# Exploring a minibinder's interface with a fruit fly MD-2-related protein

The target is an MD-2-related lipid-recognition domain-containing protein from the melanogaster group of fruit flies.

Its sequence, possibly one domain of the full protein: MRKVFYALIILELLSLNVSHVTFTNLKCGTYNRKVAEFQKCYIKAVNRTHKYVDVYMKVNQIPLDNITLNLKVMRYDQGYKPFFIDITFDGCQFLKSQKNPIIKFFYEVYKDNSNINHTCPINHDIIVDHVWTGNIEAGISKYVPVINGDYSIETIFYSNKRRFGFVNAYVRLSGRPKDI

The starting minibinder, 73 residues long: MTEITEYPVIDDDGDDNTLTLEVTIIRDSDDPDDREYFLIIRFSADDAGQATRVFGEEALRVVEEFLRRLADN

The two are predicted to dock like this:
């Protein structure tokens, strides 16, 4: 029993040490201030290992009930280049069903730190409050085989087929190389 | 040559769904890092799909393992 317990603890610790994630940048902007504009978009470092992001999107045109998102992942290799995820989807249908596991992977990172854990229409400002590096590390450690490097998660928001804003989060993955 | 892998997914309603990965070798090589792949990824409950390219066999294995882990959980 004690040997199995130590083996399980060692496996847990190795799993926790496989992925290390930090925020390297955060960019937000608006294409149409009549629809929305950002009041907060920053990274806060509490100490060397604990950072969080805050995003506050003021929604000037309520309700938001026809929302399309484009979600794109880029990996840095002599410039940021597409890295297998580039999906366009109906945001309101996703919030209703929550079935697509690729989209759900990203949503679970911020869902509990946001006020968009409900179906459309959205009749309020959109707030993502204190999304920690640990939230991302937990998801990446569970689902993503590690390729170390710099990544961006880029989201474009559309209302009635017209883009109105974007949020681009930049992260660095570091940890043990795959073949170690 | 095109290979198709299906990952069964049971949704929260208990319905059967599928993540599908279709892989086509665009450029082959004796060096696995010098291969180029065209990927189509679909989820059966959505109309949404995606097409993209990845370079190197390691990148392809990351995609396959990511989809497998998503489907298993």
């Amino acid at each position: 029993m004690r040997k199995v317990f130590y083996a399980l603890i060692i496996l847990e610790l190795l799993s926790l040490n496989v992925s290390h994630v930090t925020f390297t940048n955060l960019k937000c902007g608006t294409y149409n201030r009549k629809v929305a504009e950002f009041q907060k978009c920053y990274i806060k470092a509490v100490n060397r290992t604990h950072k969080y992001v805050d995003v506050y999107m003021k929604v000037n045109q309520i309700p938001l009930d026809n929302i399309t998102l484009n979600l794109k992942v880029m990996r840095y290799d002599q410039g940021y280049k597409p890295f297998f995820i580039d999906i366009t989807f109906d945001g309101c249908q996703f919030l209703k069903s929550q079935k697509n596991p690729i989209i759900k992977f990203f949503y679970e990172v911020y869902k509990d730190n946001s006020n968009i854990n409900h179906t459309c229409p959205i009749n309020h400002d959109i707030i993502v409050d204190h999304v920690w590096t640990g939230n991302i590390e937990a998801g990446i450690s569970k689902y993503v085989p590690v390729i170390n490097g710099d990544y961006s998660i880029e989201t474009i928001f559309y209302s009635n087929k017209r883009r109105f804003g974007f949020v681009n989060a930049y992260v660095r993955l570091s940890g043990r190389p795959k073949d170690i | 040559m095109t290979e198709i892998t299906e990952y069964p997914v049971i949704d929260d309603d208990g319905d059967d769904n599928t993540l599908t990965l279709e892989v086509t070798i665009i450029r082959d090589s004796d060096d696995p890092d010098d291969r180029e792949y065209f990927l189509i990824i679909r989820f059966s409950a959505d109309d949404a799909g995606q097409a993209t390219r990845v370079f190197g066999e390691e990148a392809l294995r990351v995609v396959e393992e990511f989809l497998r882990r998503l489907a298993d959980n």

The site spans the target's strand and loop from Lys81 to Phe89, a loop and helix from Lys99 to Phe105, and a largely nonpolar stretch from Tyr143 to Ile147. All structures and binding effects here are computed predictions, not measurements. Each variant makes one or more swaps in the template, the best binder so far, and is compared with it.

## 1. What does Gln50→Asn do?

Gln50, on the binder's fourth strand, hydrogen-bonds to the backbone of target Phe84. Shortening it is predicted to be beneficial, and Asn50 enters the template.

Asn50 keeps that bond, adds bonds to the backbone of target Asp86 and Ile87, and rests against Ile87. Binder Gly49 and Ala51 now pair backbone to backbone with target Thr88 and Asp86, while binder Ala48 meets target Phe89. The shorter amide probably lets the strands draw together.

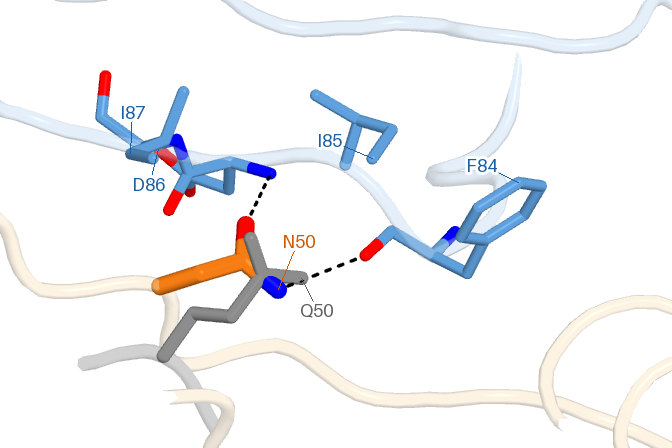
Gln50→Asn beside target Phe84 to Ile87, with the old side chain gray, the new one orange and target residues blue. Only one of the repeated predictions is pictured each time, with dashes for its possible hydrogen bonds; the text goes by what most predictions agree on, which may be fewer bonds.

## 2. How do Ala45→Val, Phe66→Tyr and Arg69→Lys fare?

Binder loop residue Ala45 grazes target Gln93. On the binder's helix, Phe66 nestles among target Phe84, Phe105, Tyr143 and Val144, and Arg69 lies against target Tyr143 and Pro145.

Predicted affinity is much lower, and no reliable binding arrangement emerges. A hydroxyl may be costly in Phe66's oily surroundings, but the swaps cannot be separated.

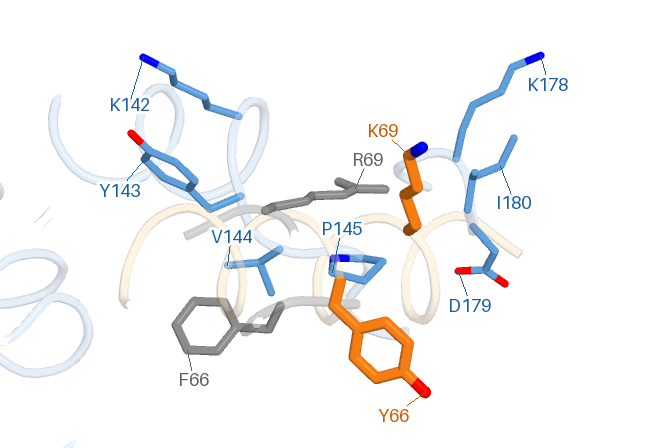
Phe66→Tyr and Arg69→Lys, overlaid on the template's pose near target Lys142 to Pro145.

## 3. What happens with Arg69→Asp?

Here only binder Arg69, the helix residue against target Tyr143 and Pro145, changes. The swap is predicted to be strongly deleterious.

Asp69 still touches target Tyr143 but misses Pro145, and the binder also loses contacts with target Thr88, Phe89 and Asn100. Arginine's reach, its charge or both may matter.

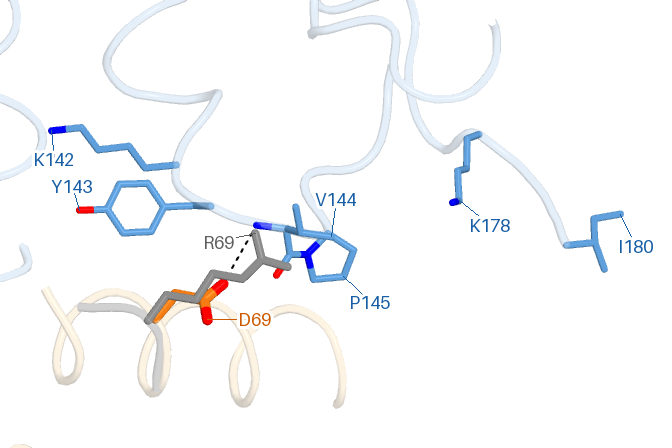
Arg69→Asp with target Tyr143, Pro145 and their neighbours.

## 4. What comes of Val63→Ala?

Val63 extends from the binder's helix to target Phe84. Trimming it leaves predicted affinity far lower.

Ala63 has no consistent partner, and the binder shifts, losing bonds to the backbone of target Asp86 and Ile87. Valine's bulk likely helps seat the binder around Phe84.

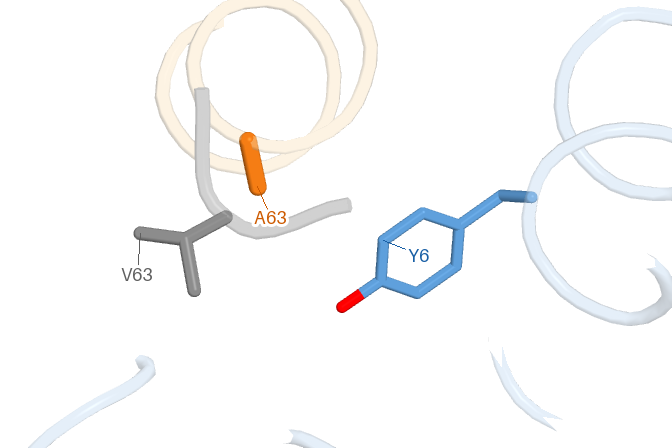
Val63→Ala with target Tyr6, the old binder overlaid on the new pose.

## 5. How does Phe43→Glu play out?

Phe43, on the binder's third strand, covers target Lys99, Asn100 and Pro101. Glutamate is predicted to be highly deleterious, leaving the binder's placement uncertain. Even with a lysine nearby, a carboxylate seems a poor substitute for the ring's broad surface.

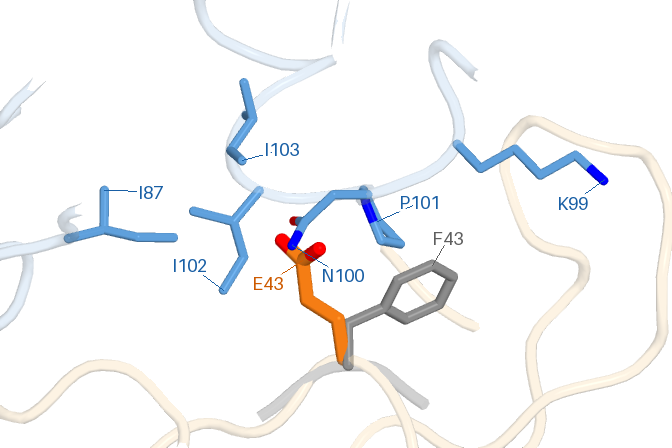
Phe43→Glu, overlaid on the template's pose near target Lys99 to Ile103.

## 6. What do Val54→Tyr, Glu58→Trp and Asn73→Met do?

In the binder, fourth-strand Val54 contacts target Phe84, helix residue Glu58 contacts target Ile147, and terminal Asn73 hydrogen-bonds to target Tyr143.

This variant has much lower predicted affinity and no dependable pose. The large rings may crowd the interface, and methionine lacks asparagine's hydrogen-bonding amide.

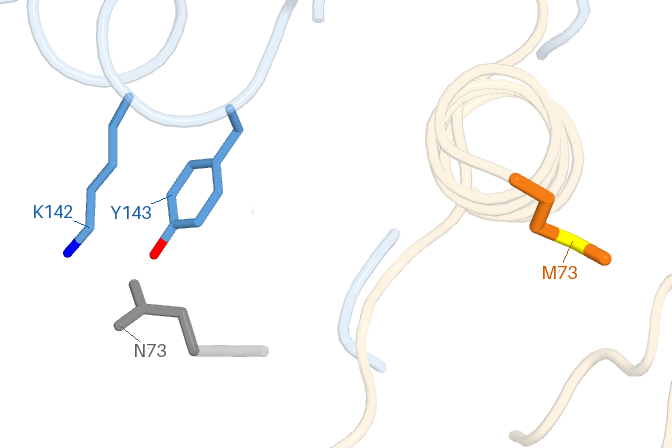
Asn73→Met, overlaid on the template's pose beside target Lys142 and Tyr143.

## 7. What about Val63→Ser, Glu65→Ile and Asn73→Gln?

Along the binder's helix and tail, these residues touch target Phe84, Pro145 and Tyr143, respectively. Together the swaps are predicted to be strongly deleterious, and the complex is unresolved. Shrinking Val63 could be enough, as with alanine, though the other swaps may contribute.

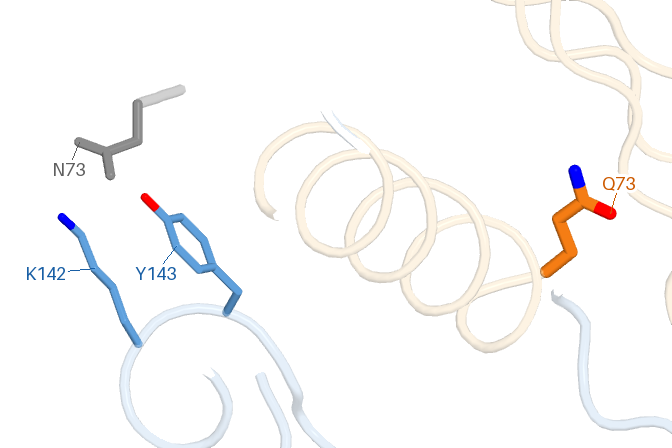
Asn73→Gln, overlaid on the template's pose beside target Lys142 and Tyr143.

## 8. What is the effect of Asp13→Arg?

Asp13, in a binder loop, forms a salt bridge with target Lys99. With the charge reversed, predicted affinity is far lower and no clear pose remains. An attraction to the lysine has probably become a repulsion.

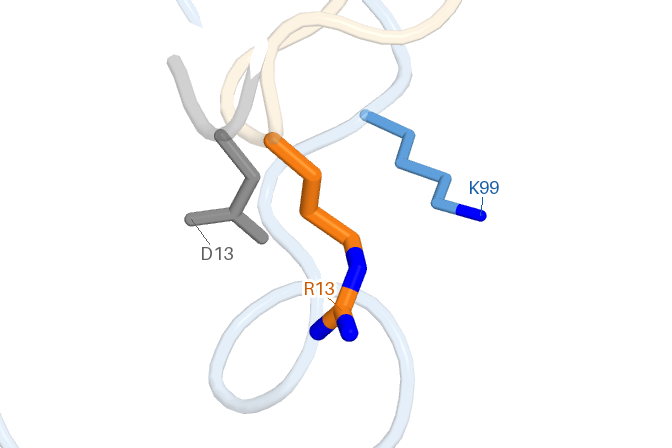
Asp13→Arg with target Lys99.

## 9. How do Asp11→Ala, Asp46→Asn and Glu58→Asp fare?

The binder's first-strand Asp11 makes a salt bridge with target Lys99, its loop residue Asp46 hydrogen-bonds to target Asn100, and its helix residue Glu58 meets target Ile147.

The combination is predicted to be highly deleterious, with no trustworthy structure to inspect. Removing a partner of Lys99 is one plausible cause.

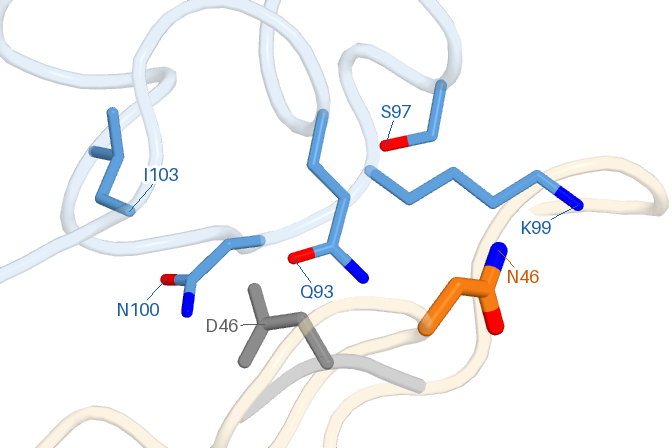
Asp46→Asn, overlaid on the template's pose near target Gln93, Lys99 and Asn100.

## 10. What follows from Gly49→Ser, Asn50→Tyr and Val63→Tyr?

Binder Gly49 and Asn50 bond the fourth strand to the target's backbone, while helix residue Val63 sits against target Phe84. Predicted affinity comes out much lower, and the binder cannot be placed reliably. Tyrosine removes the amide at position 50 and may be too large at either site.

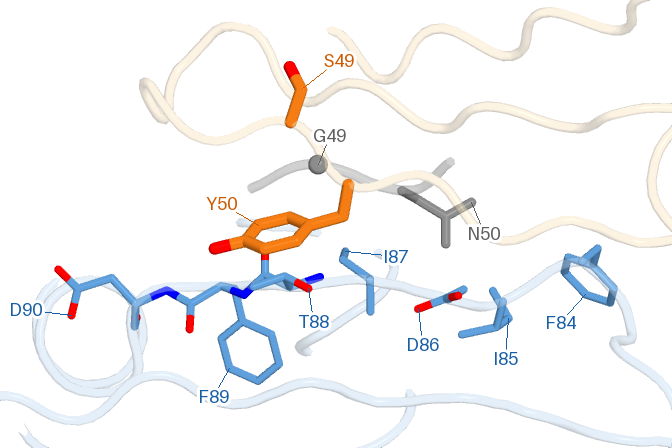
Asn50→Tyr and Gly49→Ser, overlaid on the template's pose along target Phe84 to Asp90.

## 11. What do Asp12→Gly, Ala45→Ser and Ala51→Thr change?

In the binder's loops, Asp12 forms a salt bridge with target Lys104 and Ala45 brushes target Gln93. Fourth-strand Ala51 pairs with the backbone of target Asp86. These swaps are predicted to be strongly deleterious.

Gly12 and Ser45 make no lasting contact, Thr51 only skims Asp86, and the bond to target Thr88 disappears. Both the missing salt bridge and looser strand pairing could contribute.

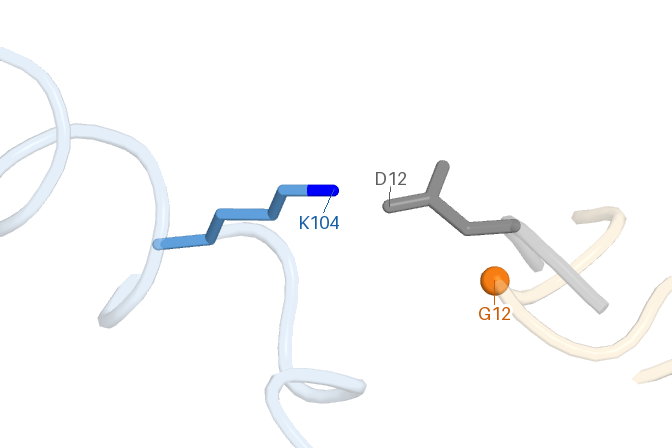
Asp12→Gly with target Lys104.

## 12. What happens with Leu19→Arg, Arg69→Leu and Leu70→Ala?

Leu19, on the binder's second strand, touches target Pro101. From the binder's helix, Arg69 reaches target Tyr143 and Pro145, and Leu70 spans target Pro101, Ile102 and Tyr143.

The result is far lower predicted affinity, without a settled pose. Adding charge and removing bulk around Pro101 may disrupt a nonpolar cluster.

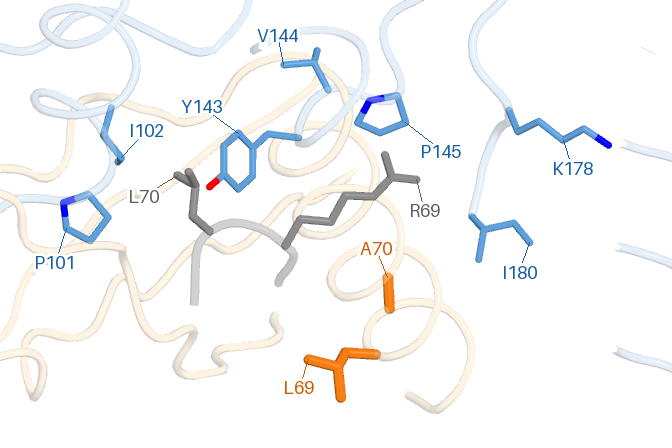
Leu70→Ala and Arg69→Leu, overlaid on the template's pose near target Pro101, Ile102, Tyr143 and Pro145.

## 13. What does Glu58→Ile do?

Glu58, on the binder's helix, leans on target Ile147. Isoleucine is predicted to be highly deleterious, and the binding geometry becomes uncertain. The contacts do not explain this, since a nonpolar residue would seem to suit that partner.

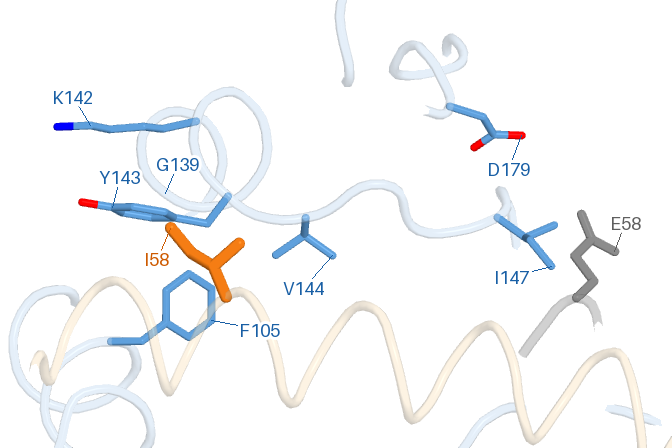
Glu58→Ile, overlaid on the template's pose with target Tyr143, Val144 and Ile147.

## 14. How do Gly49→Thr, Phe55→Tyr and Ala59→Gln play out?

On the binder's fourth strand, Gly49 pairs with the backbone of target Thr88 and Phe55 just reaches target Pro82. Helix residue Ala59 grazes target Phe83. Predicted affinity is higher, so all three swaps join the template.

Thr49 keeps the backbone bond, Tyr55 lies against target Lys81 and Pro82, and Gln59 against Phe83. Binder Arg53 gains a backbone bond with target Phe84, and binder Leu39 and Thr52 meet target Phe84 and Ile85, although Asn50 loses its bond to target Ile87. Fuller coverage of this stretch probably explains the gain, which cannot be assigned to any one swap.

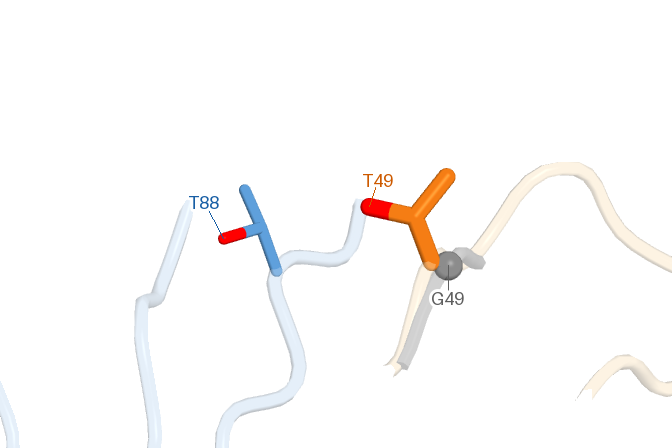
Gly49→Thr with target Thr88.

## 15. What comes of Ala51→Glu?

Binder Ala51, on the fourth strand, pairs with target Asp86. The swap is predicted to be roughly neutral and is not carried forward.

Glu51 preserves the pairing, though binder Asn50 loses its bond to target Phe84. The pairing uses backbone atoms, which may leave some freedom for the side chain, although it lapses in the variant containing Thr51.

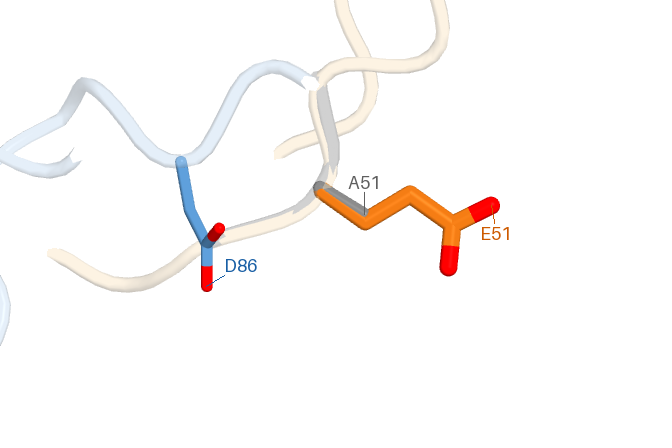
Ala51→Glu with target Asp86.

## 16. What about Ala48→Gly, Val62→Phe and Ala71→Leu?

Binder loop residue Ala48 tucks against target Ile87 and Phe89. On the binder's helix, Val62 contacts target Pro145, Ile147 and Ile180, while Ala71 has no regular target partner.

Predicted affinity is much lower, and no convincing complex emerges. Glycine may loosen the loop, or phenylalanine may overfill valine's space.

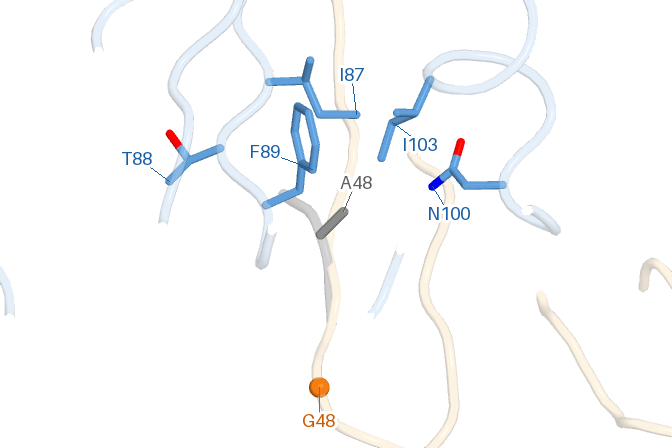
Ala48→Gly, overlaid on the template's pose near target Ile87, Thr88 and Phe89.

## 17. What do Asp12→Ser, Phe43→Gln and Glu65→Tyr do?

The binder's loop residue Asp12 pairs with target Lys104, its strand residue Phe43 covers target Lys99 to Pro101, and its helix residue Glu65 touches target Pro145. The set is predicted to be deleterious, so the template stands.

Ser12 loses the salt bridge, Gln43 retains only Asn100 and Pro101, and binder Thr49 loses its bond to target Thr88. Tyr65 adds contact with target Tyr143, and binder Arg69 bonds to the backbone of target Lys142, but these gains apparently do not compensate.

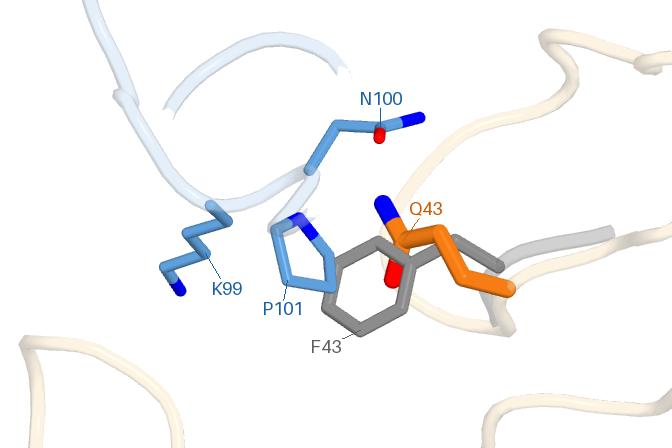
Phe43→Gln with target Lys99, Asn100 and Pro101.

## What does this target want from a binder?

The best design is variant 14: MTEITEYPVIDDDGDDNTLTLEVTIIRDSDDPDDREYFLIIRFSADDATNATRVYGEEQLRVVEEFLRRLADN

It carries Gly49→Thr, Gln50→Asn, Phe55→Tyr and Ala59→Gln, and its predicted affinity is much higher than the starting design's.

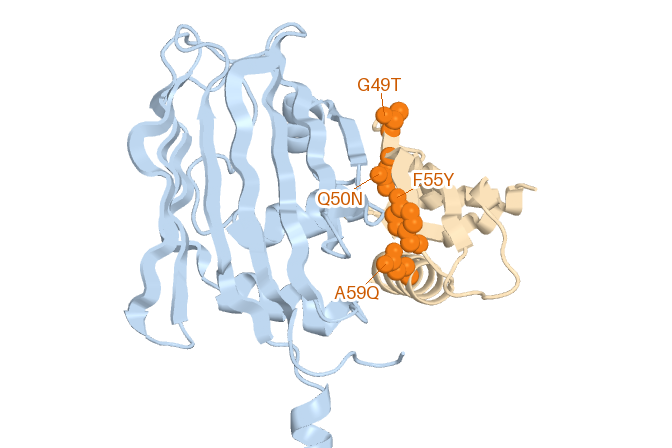
The final complex, with the target pale blue, the binder pale orange and side chains that differ from the start as orange spheres.

The predictions favor a binder strand whose positions 49, 51 and 53 pair with the backbone of target Thr88, Asp86 and Phe84. A short amide at binder position 50 suits this pairing. Thr49, Tyr55 and Gln59 are favored as a group, and position 51 accepts alanine or glutamate.

They also favor fitted nonpolar side chains on the binder: an aromatic ring at 43 over target Lys99 to Pro101, and valine at 63 against target Phe84. Binder Leu19, Ala48, Val62, Phe66 and Leu70 extend this surface, though they are changed only in combinations. Acidic binder residues at 11, 12, 13 and 15 complement target Lys99 and Lys104, with the clearest evidence for Asp13. On the binder's helix, the long side chains of Glu58 and Arg69 are worth keeping.

The changes to avoid, by these predictions, are a positive charge facing target Lys99, an acid at binder position 43 or 69, isoleucine at 58 and a smaller side chain at 63. Large rings in place of the interface valines also deserve caution, although that evidence comes only from combined swaps.